Designing a minibinder against a bacterial SCP2 domain-containing protein

An arginine stood out on one helix of the target, a bacterial SCP2 domain-containing protein, offering both a charged tip for pairing and a long aliphatic stem for packing. The starting design was a helical minibinder of 76 residues. All structures and shifts in binding described here came from computation, not measurement.

Target sequence: MRVAVFPSDEWLRIYRDRINGSHEYREAALQWEGGIAFVFEAEPNKGVPDDLWAWMDLWHGECRDAHMIEPDGGAAAPYVIRAPYTRWKDVLHGDLDPVKGMMQGKLKLQGDLPTIIRYVRAANELVHLTMTVPTEFLDEAYAR

Starting binder sequence: MKELAKLVKKDKKAVKHLILDKRLASEVILDVIEAYFNGDDDAAGVTEEEVLKLKKLYKAYKKENKKLKKALKAAQ

A model of the two together, with the target as the first chain:
Amino acid sequence: MRVAVFPSDEWLRIYRDRINGSHEYREAALQWEGGIAFVFEAEPNKGVPDDLWAWMDLWHGECRDAHMIEPDGGAAAPYVIRAPYTRWKDVLHGDLDPVKGMMQGKLKLQGDLPTIIRYVRAANELVHLTMTVPTEFLDEAYAR
Amino acid sequence: MKELAKLVKKDKKAVKHLILDKRLASEVILDVIEAYFNGDDDAAGVTEEEVLKLKKLYKAYKKENKKLKKALKAAQ
């Protein structure tokens, strides 16, 4: 079983494959138009000394591209979602609903929140699919 | 012209998915609103202005869902 570090290019490649293999995501996100930039905000004591940026090109029920990008490389994306690295771990563990988190200010959204709220079923499937990726968290590698 | 009736006639599955999406969105919105009024720690960062916007969105989704359900019933 191959394990990938979250976040990384390899982790995103596997995640993209999971998304594109999901009939449930395809149905829930069929009308979704807009790539998302994810910002894992720096936590130096967790091995994240600077912000890390990821891009996911989500379009009509598919993930057309997914990879790490340079800092600020996604600032003009239709959706930019920012939070500290450890809060993203909470999302991947199912401890923080990302749509609720955006309403609560726990995830900082640049983009149209009402549109994201309409796609909560797709968001739920995306979280489900993260749990299918064999994952080593960056801070756990750092603590070793 | 009845655009909703055309959609139901063309693709009932799509209408059922729209109903599900709006119901789930409404449930998440209501959870946040209820947490705010209950004083839950999860809602500590939510402002009164944000709650008012969420209430408006909740009402809109419930109204739209009633229309979708009525159209789906009429087509059966």

That arginine, target Arg121, paired with binder Asp21 and lay against binder Leu20 and Leu24. The same binder helix, the second, continued across target Ile117, Met103 and Lys100. The following loop reached target Gln104 and Lys106, and the third helix met target Pro114 and Arg118. Each variant was made from the best design so far, called the reference. Below, residues belong to the binder unless marked as the target's.

H17G/K22Y/A44K/L57K was predicted to boost binding. Gly17 gave up the histidine's contact with target Glu27, and Lys57 only grazed target Pro114 and Ile117, where leucine had packed. Positions 22 and 44 had no steady partner. However, Leu24 and Val28 both gained target Val120, suggesting that the second helix settled more closely. This variant became the reference, with all four changes carried forward.

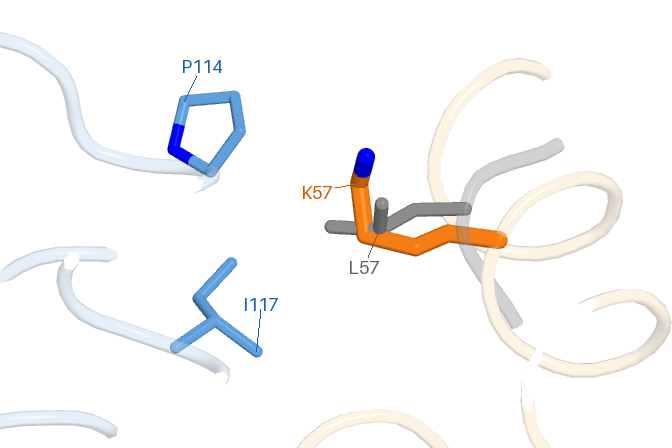
L57K is shown beside target Pro114 and Ile117, with the old side chain gray, the new one orange and target residues blue. In every panel, a dashed line is a polar contact in that particular model; the discussion ignores those that don't recur across predictions.

D42M/V46I/L54Y/Y61R was strongly disfavored by the calculation. No reliable bound arrangement emerged, so only the old contacts offered clues. Methionine could not reproduce the salt bridge from Asp42 to target Lys106, and the other changes altered side chains resting on target Gln104, Met103 and Arg118.

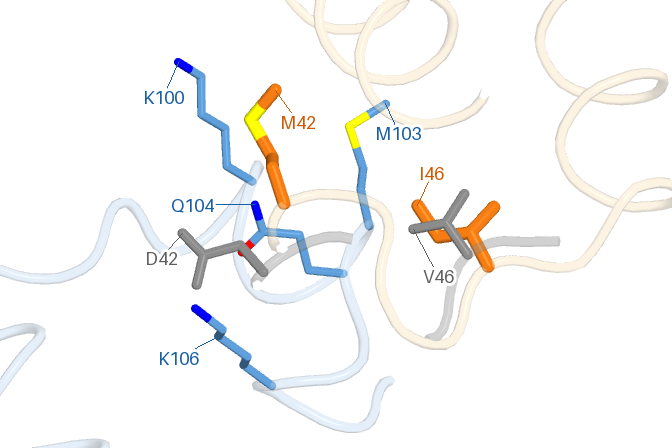
D42M/V46I is shown with target Lys100, Met103, Gln104 and Lys106.

G17T/L20D/D42H/G45H was expected to be a much weaker binder. It could not be placed with confidence. Asp20 put a short, charged group where leucine had covered target Arg121, while His42 removed the negative partner of target Lys106. Either loss could have mattered.

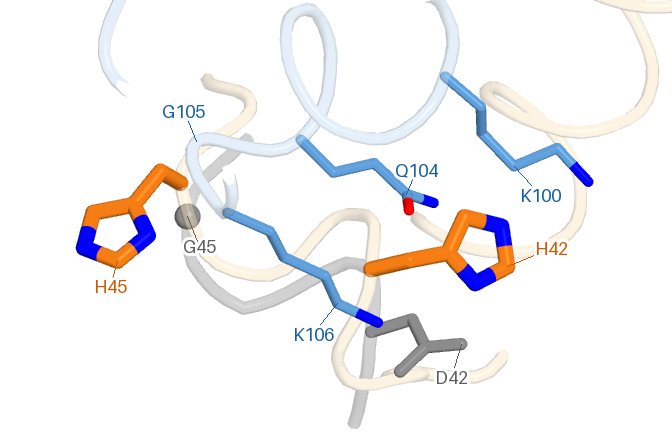
D42H/G45H is overlaid on the reference pose near target Gln104, Gly105 and Lys106.

L20F/D21E/D42E/V46S was far inferior by the score, and its pose was uncertain. Both glutamates kept their charge, but the extra length may have misaligned the salt bridges to target Arg121 and Lys106. Phe20 also added bulk, and Ser46 offered less surface to target Gln104.

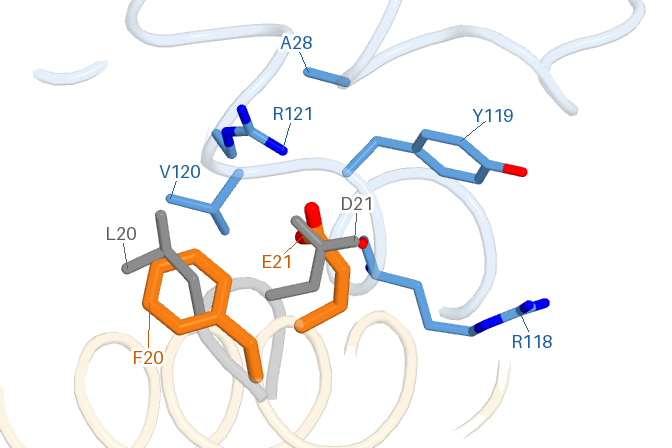
L20F/D21E is shown with target Ala28, Arg118, Val120 and Arg121.

K13Y/L20Y/D21E/D42P was predicted to diminish binding sharply. It removed the charges that had paired with target Glu27 and Lys106 and altered two partners of target Arg121. With no dependable model of the complex, these possible costs could not be separated.

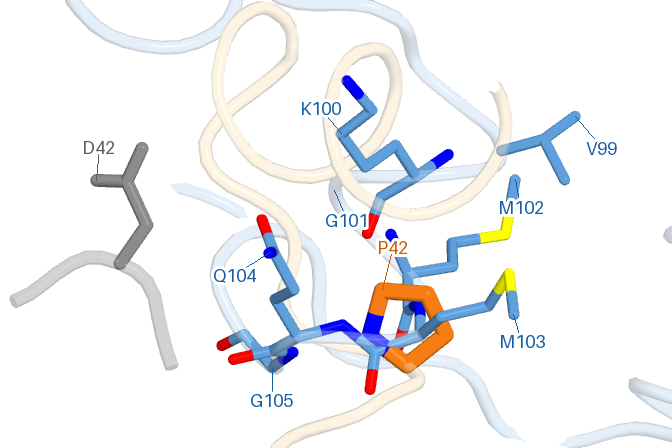
D42P is overlaid on the reference pose beside target Val99 through Gly105.

A25Y/V28W/I29W was predicted to be very harmful. The original aliphatic side chains had fitted against target Ile117, Val120, Lys100 and Met103. Three large aromatics probably overfilled this closely packed face of the second helix, and no convincing pose was found.

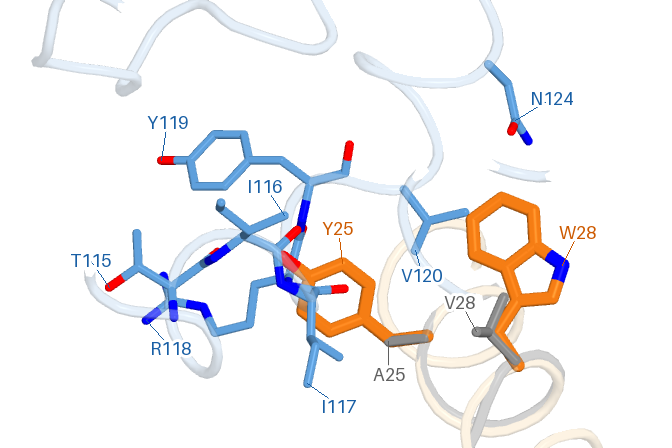
A25Y/V28W is overlaid on the reference pose near target Ile117, Val120 and Asn124.

The calculation heavily disfavored L24I/I29E/V32Y/D42N and left its placement unresolved. Glu29 brought a charge to the nonpolar patch formed by target Met103 and Ile117, where shedding water would likely be costly. Tyr32 needed more room than valine, and Asn42 lacked the charge that had attracted target Lys106.

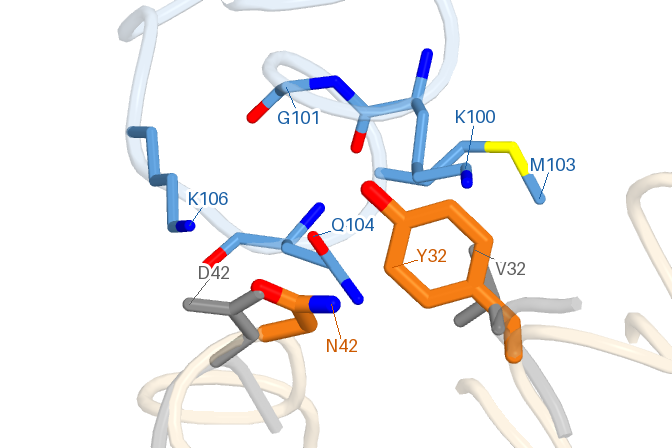
V32Y/D42N is overlaid on the reference pose near target Met103, Gln104 and Lys106.

I29P/D42E/L54I/Y61F was much inferior by the score and gave no trustworthy pose. Proline lacks the amide hydrogen that a helix needs, so Pro29 may have distorted the segment facing target Met103 and Ile117. Phe61 kept the ring that had met target Arg118, but its own effect was unknown.

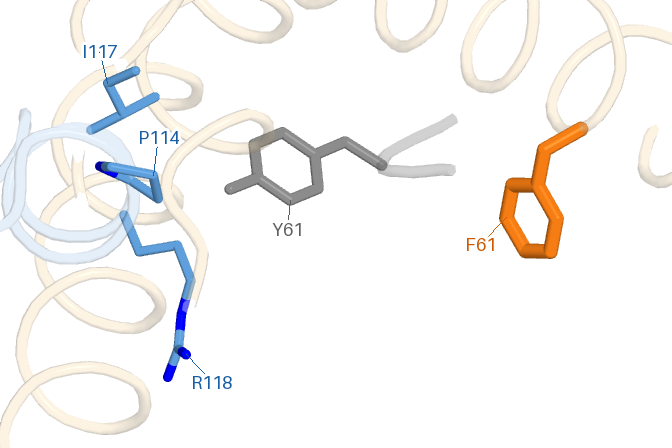
Y61F is overlaid on the reference pose beside target Pro114, Ile117 and Arg118.

G17H/I33V/K44D/K57E was predicted to diminish binding greatly. His17 regained target Glu27 and also leaned on target Arg121, while Val33 stayed out of contact. Asp44 brushed target Gln104, and Glu57 kept only a faint touch on target Pro114. These contacts did not explain so large a drop, though turning two lysines into acids may have contributed.

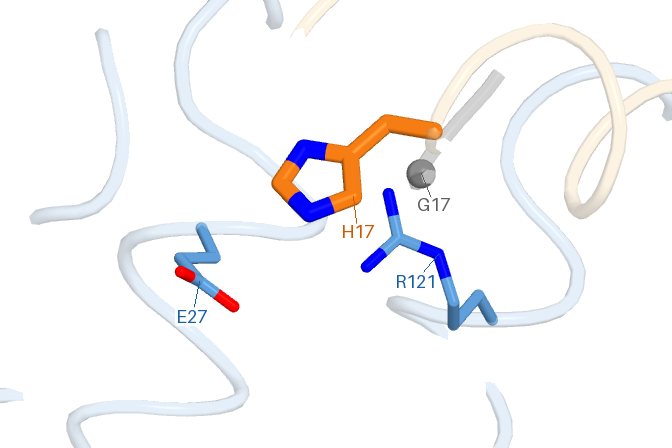
G17H is shown with target Glu27 and Arg121.

D42N/L54I/K57R was expected to be a far weaker binder. Asn42 reduced the salt bridge with target Lys106 to a hydrogen bond, and Ile54 nearly lost target Met103. Arg57 rested on target Pro114 and Tyr61 gained target Ile117, but this added packing apparently did not compensate.

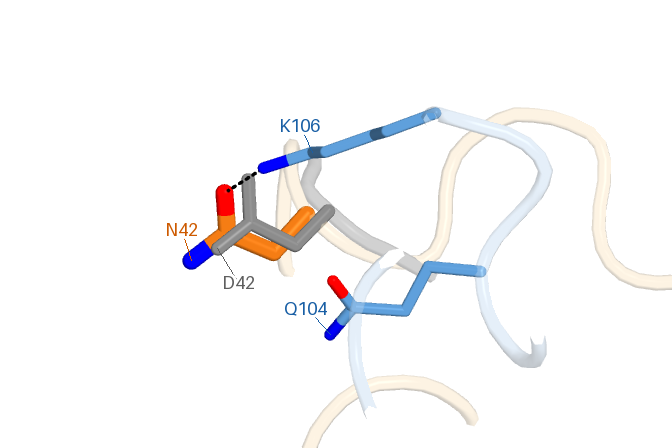
D42N is shown with target Gln104 and Lys106.

V32A/V46I/L54K was strongly disfavored by the calculation, with no well-defined complex. Val32 and Leu54 had both lain against target Met103, and Val46 against target Gln104. Putting a charged lysine in a hydrophobic position was a plausible cost, although no change was tested alone.

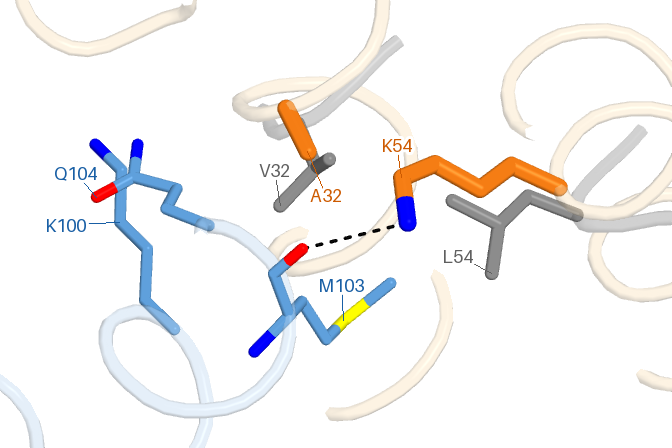
V32A/L54K is shown with target Lys100, Met103 and Gln104.

L24I/V28Y/L54W was inferior by the score. Tyr28 made a hydrogen bond to target Asp97, Trp54 spread across target Met103, Leu113 and Ile117, and Gly17 and Asp21 gained hydrogen bonds to target Arg121. Meanwhile position 24 lost that arginine, Ile29 lost target Ile117 and Val32 lost target Gln104. The large rings seemed to win new contacts at the expense of the existing fit.

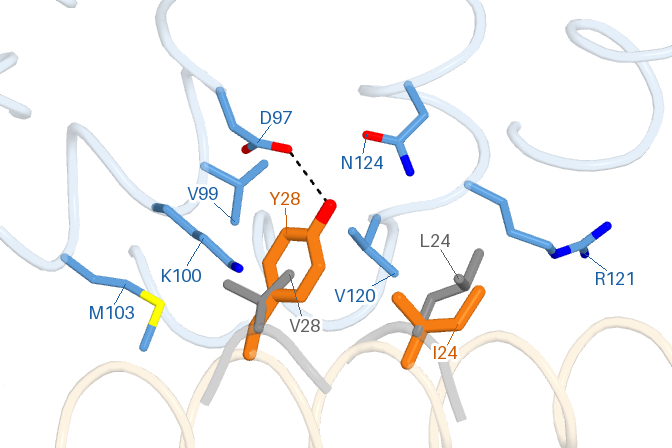
L24I/V28Y is shown with target Asp97, Val99, Lys100, Val120 and Arg121.

K13Q/V28G/I29L was predicted to be severely harmful, and its binding mode was unclear. Gln13 could not keep the salt bridge to target Glu27. Gly28 removed the side chain that had met target Lys100 and Val120, and its flexibility may also have loosened the helix.

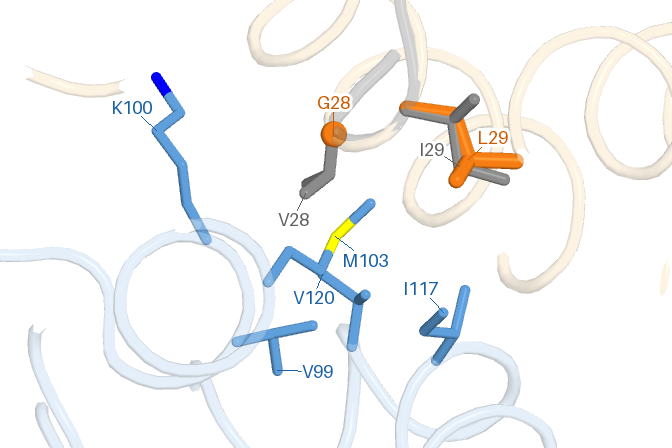
V28G/I29L is overlaid on the reference pose near target Lys100, Met103, Ile117 and Val120.

By the score, A25V/I29Y/D42E was far inferior. No pose could be assigned reliably. Ala25 and Ile29 had shared target Ile117, so enlarging both may have held the helix off the surface, while Glu42 lengthened the partner of target Lys106.

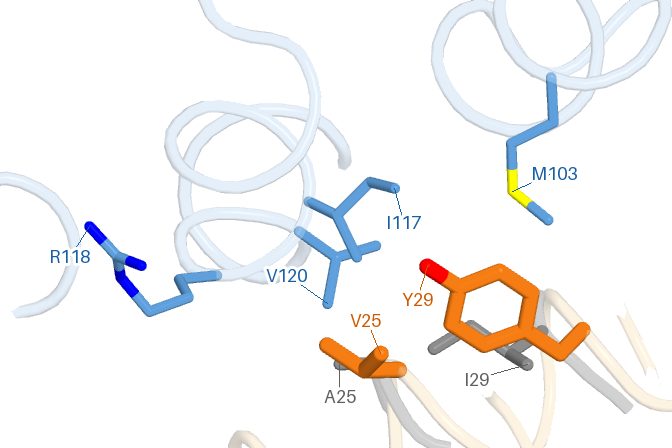
A25V/I29Y is shown with target Met103, Ile117, Arg118 and Val120.

K13V/G45P/V46I was predicted to diminish binding. Val13 traded the salt bridge with target Glu27 for a glancing contact. In the loop, Pro45 had no steady partner and Ile46 only skimmed target Met103 and Gln104, so both regions appeared to loosen.

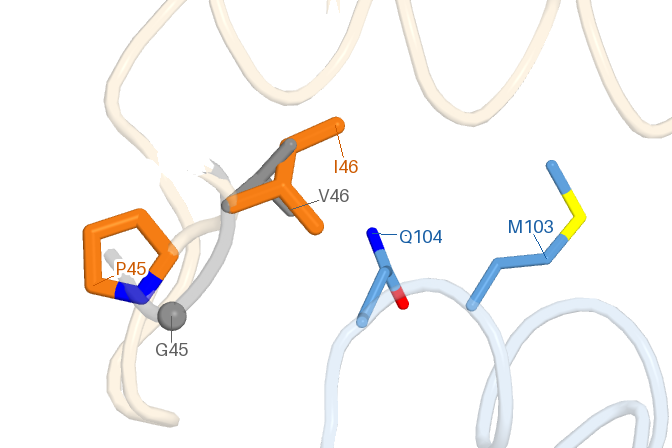
G45P/V46I is shown with target Met103 and Gln104.

A14L/V32A/K67A was predicted to boost binding greatly. Leu14 reached target Leu30, a hydrophobic contact that alanine had not made. Ala32 largely withdrew from target Met103 and Gln104, and position 67 remained off the interface. The binder shifted: Asp21 added a salt bridge to target Arg118, Tyr22 settled against that arginine, and the Gly17 backbone formed a hydrogen bond to target Arg121. Val28 left target Lys100 and Val120, and Ile29 left target Met103, whose backbone now bonded to those of Lys44 and Gly45. A new anchor at 14 and less bulk at 32 may together have allowed the move. This variant became the reference.

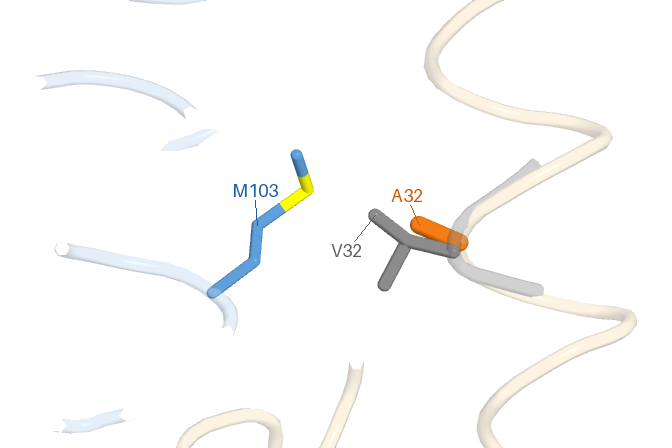
V32A is shown beside target Met103, with the old binder overlaid on the new pose.

K44Y/E50Y/L54F was heavily disfavored by the calculation and yielded no credible pose. Lys44 had held target Met103 through its backbone, which tyrosine could in principle also do. The three rings may instead have crowded the loop and the third helix near target Leu113 and Pro114.

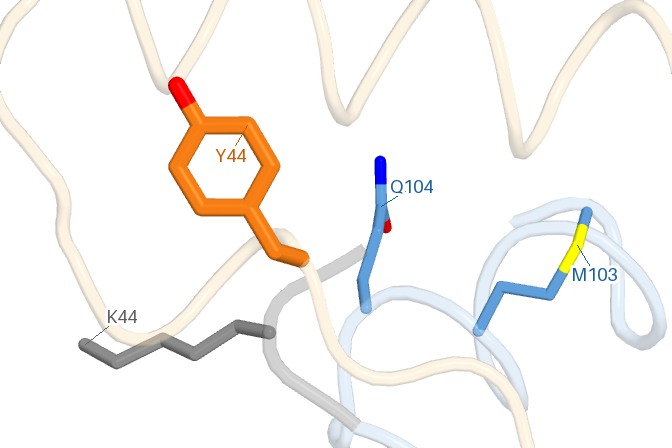
K44Y is overlaid on the reference pose beside target Met103 and Gln104.

L14M/A43M/K44R/K57I was expected to be a weaker binder. Met14 lost target Leu30, Arg44 lost the backbone bond to target Met103, and a shift in pose separated Asp21 from target Arg118. Ile57 kept target Pro114, Met43 gained target Gln104 and Asp42 paired again with target Lys106, but these contacts were apparently worth less than those surrendered.

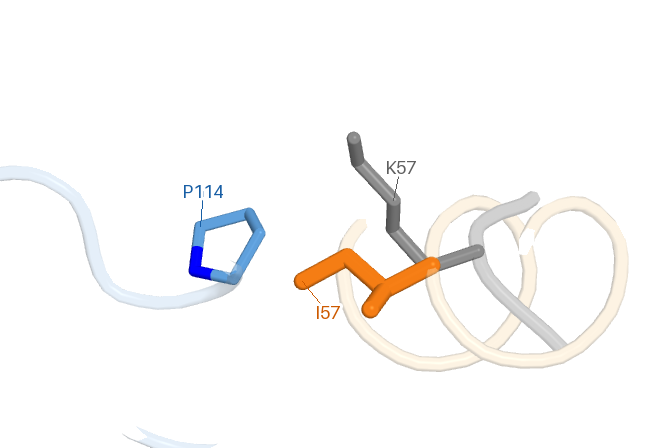
K57I is shown beside target Pro114, with the old binder overlaid on the new pose.

L24V/G45W/K53L/K57D was predicted to be very harmful, and the complex was poorly defined. Tryptophan may have prevented the loop shape that let Gly45 bond to the backbone of target Met103. Val24 and Asp57 also shortened side chains that had reached target Val120, Arg121 and Pro114.

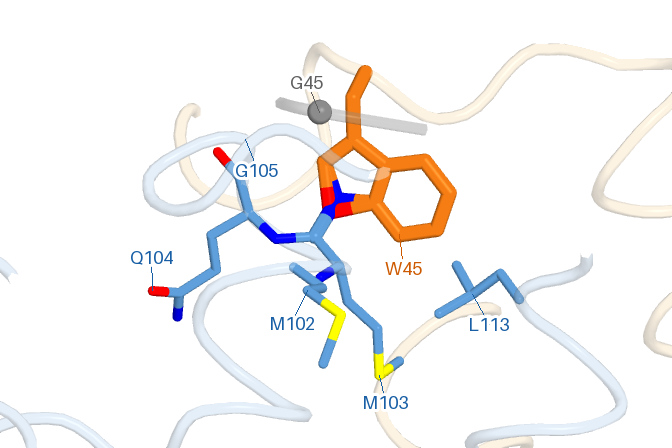
G45W is shown with target Met102 through Gly105 and target Leu113.

The best design overall carried A14L/H17G/K22Y/V32A/A44K/L57K/K67A. It was far superior to the start by the score, and its interface was modelled with confidence.

Final binder sequence: MKELAKLVKKDKKLVKGLILDYRLASEVILDAIEAYFNGDDDAKGVTEEEVLKLKKKYKAYKKENKALKKALKAAQ

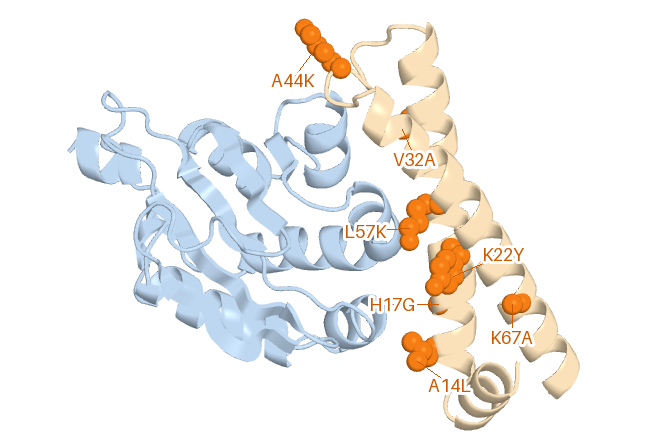
The whole final complex is shown with the target pale blue, the binder pale orange and side chains that differ from the start as orange spheres.

The predictions favored a binder that surrounded target Arg121 with an aspartate at 21, leucines at 20 and 24, and the backbone of Gly17. Asp21 also paired with target Arg118, against which Tyr22 and Tyr61 lay. At one end, a positive Lys13 met target Glu27, with Leu14 on target Leu30 and Leu18 on target Gln31. Compact nonpolar residues at 25, 28 and 29 covered target Ile117, while Leu54, Lys57 and Tyr61 enclosed target Pro114. The loop held target Met103 through Val46 and the backbones of Lys44 and Gly45, and target Gln104 through Asp42.

The predictions disfavored variants with aromatics at 25, 28, 29 or 54, charges at 20, 29 or 54, or proline or glycine in the stretch covering target Ile117. Every variant replacing Lys13, Asp42 or Gly45 also fell behind. Because changes always came in groups, these preferences were inferred from combinations and not established for single residues.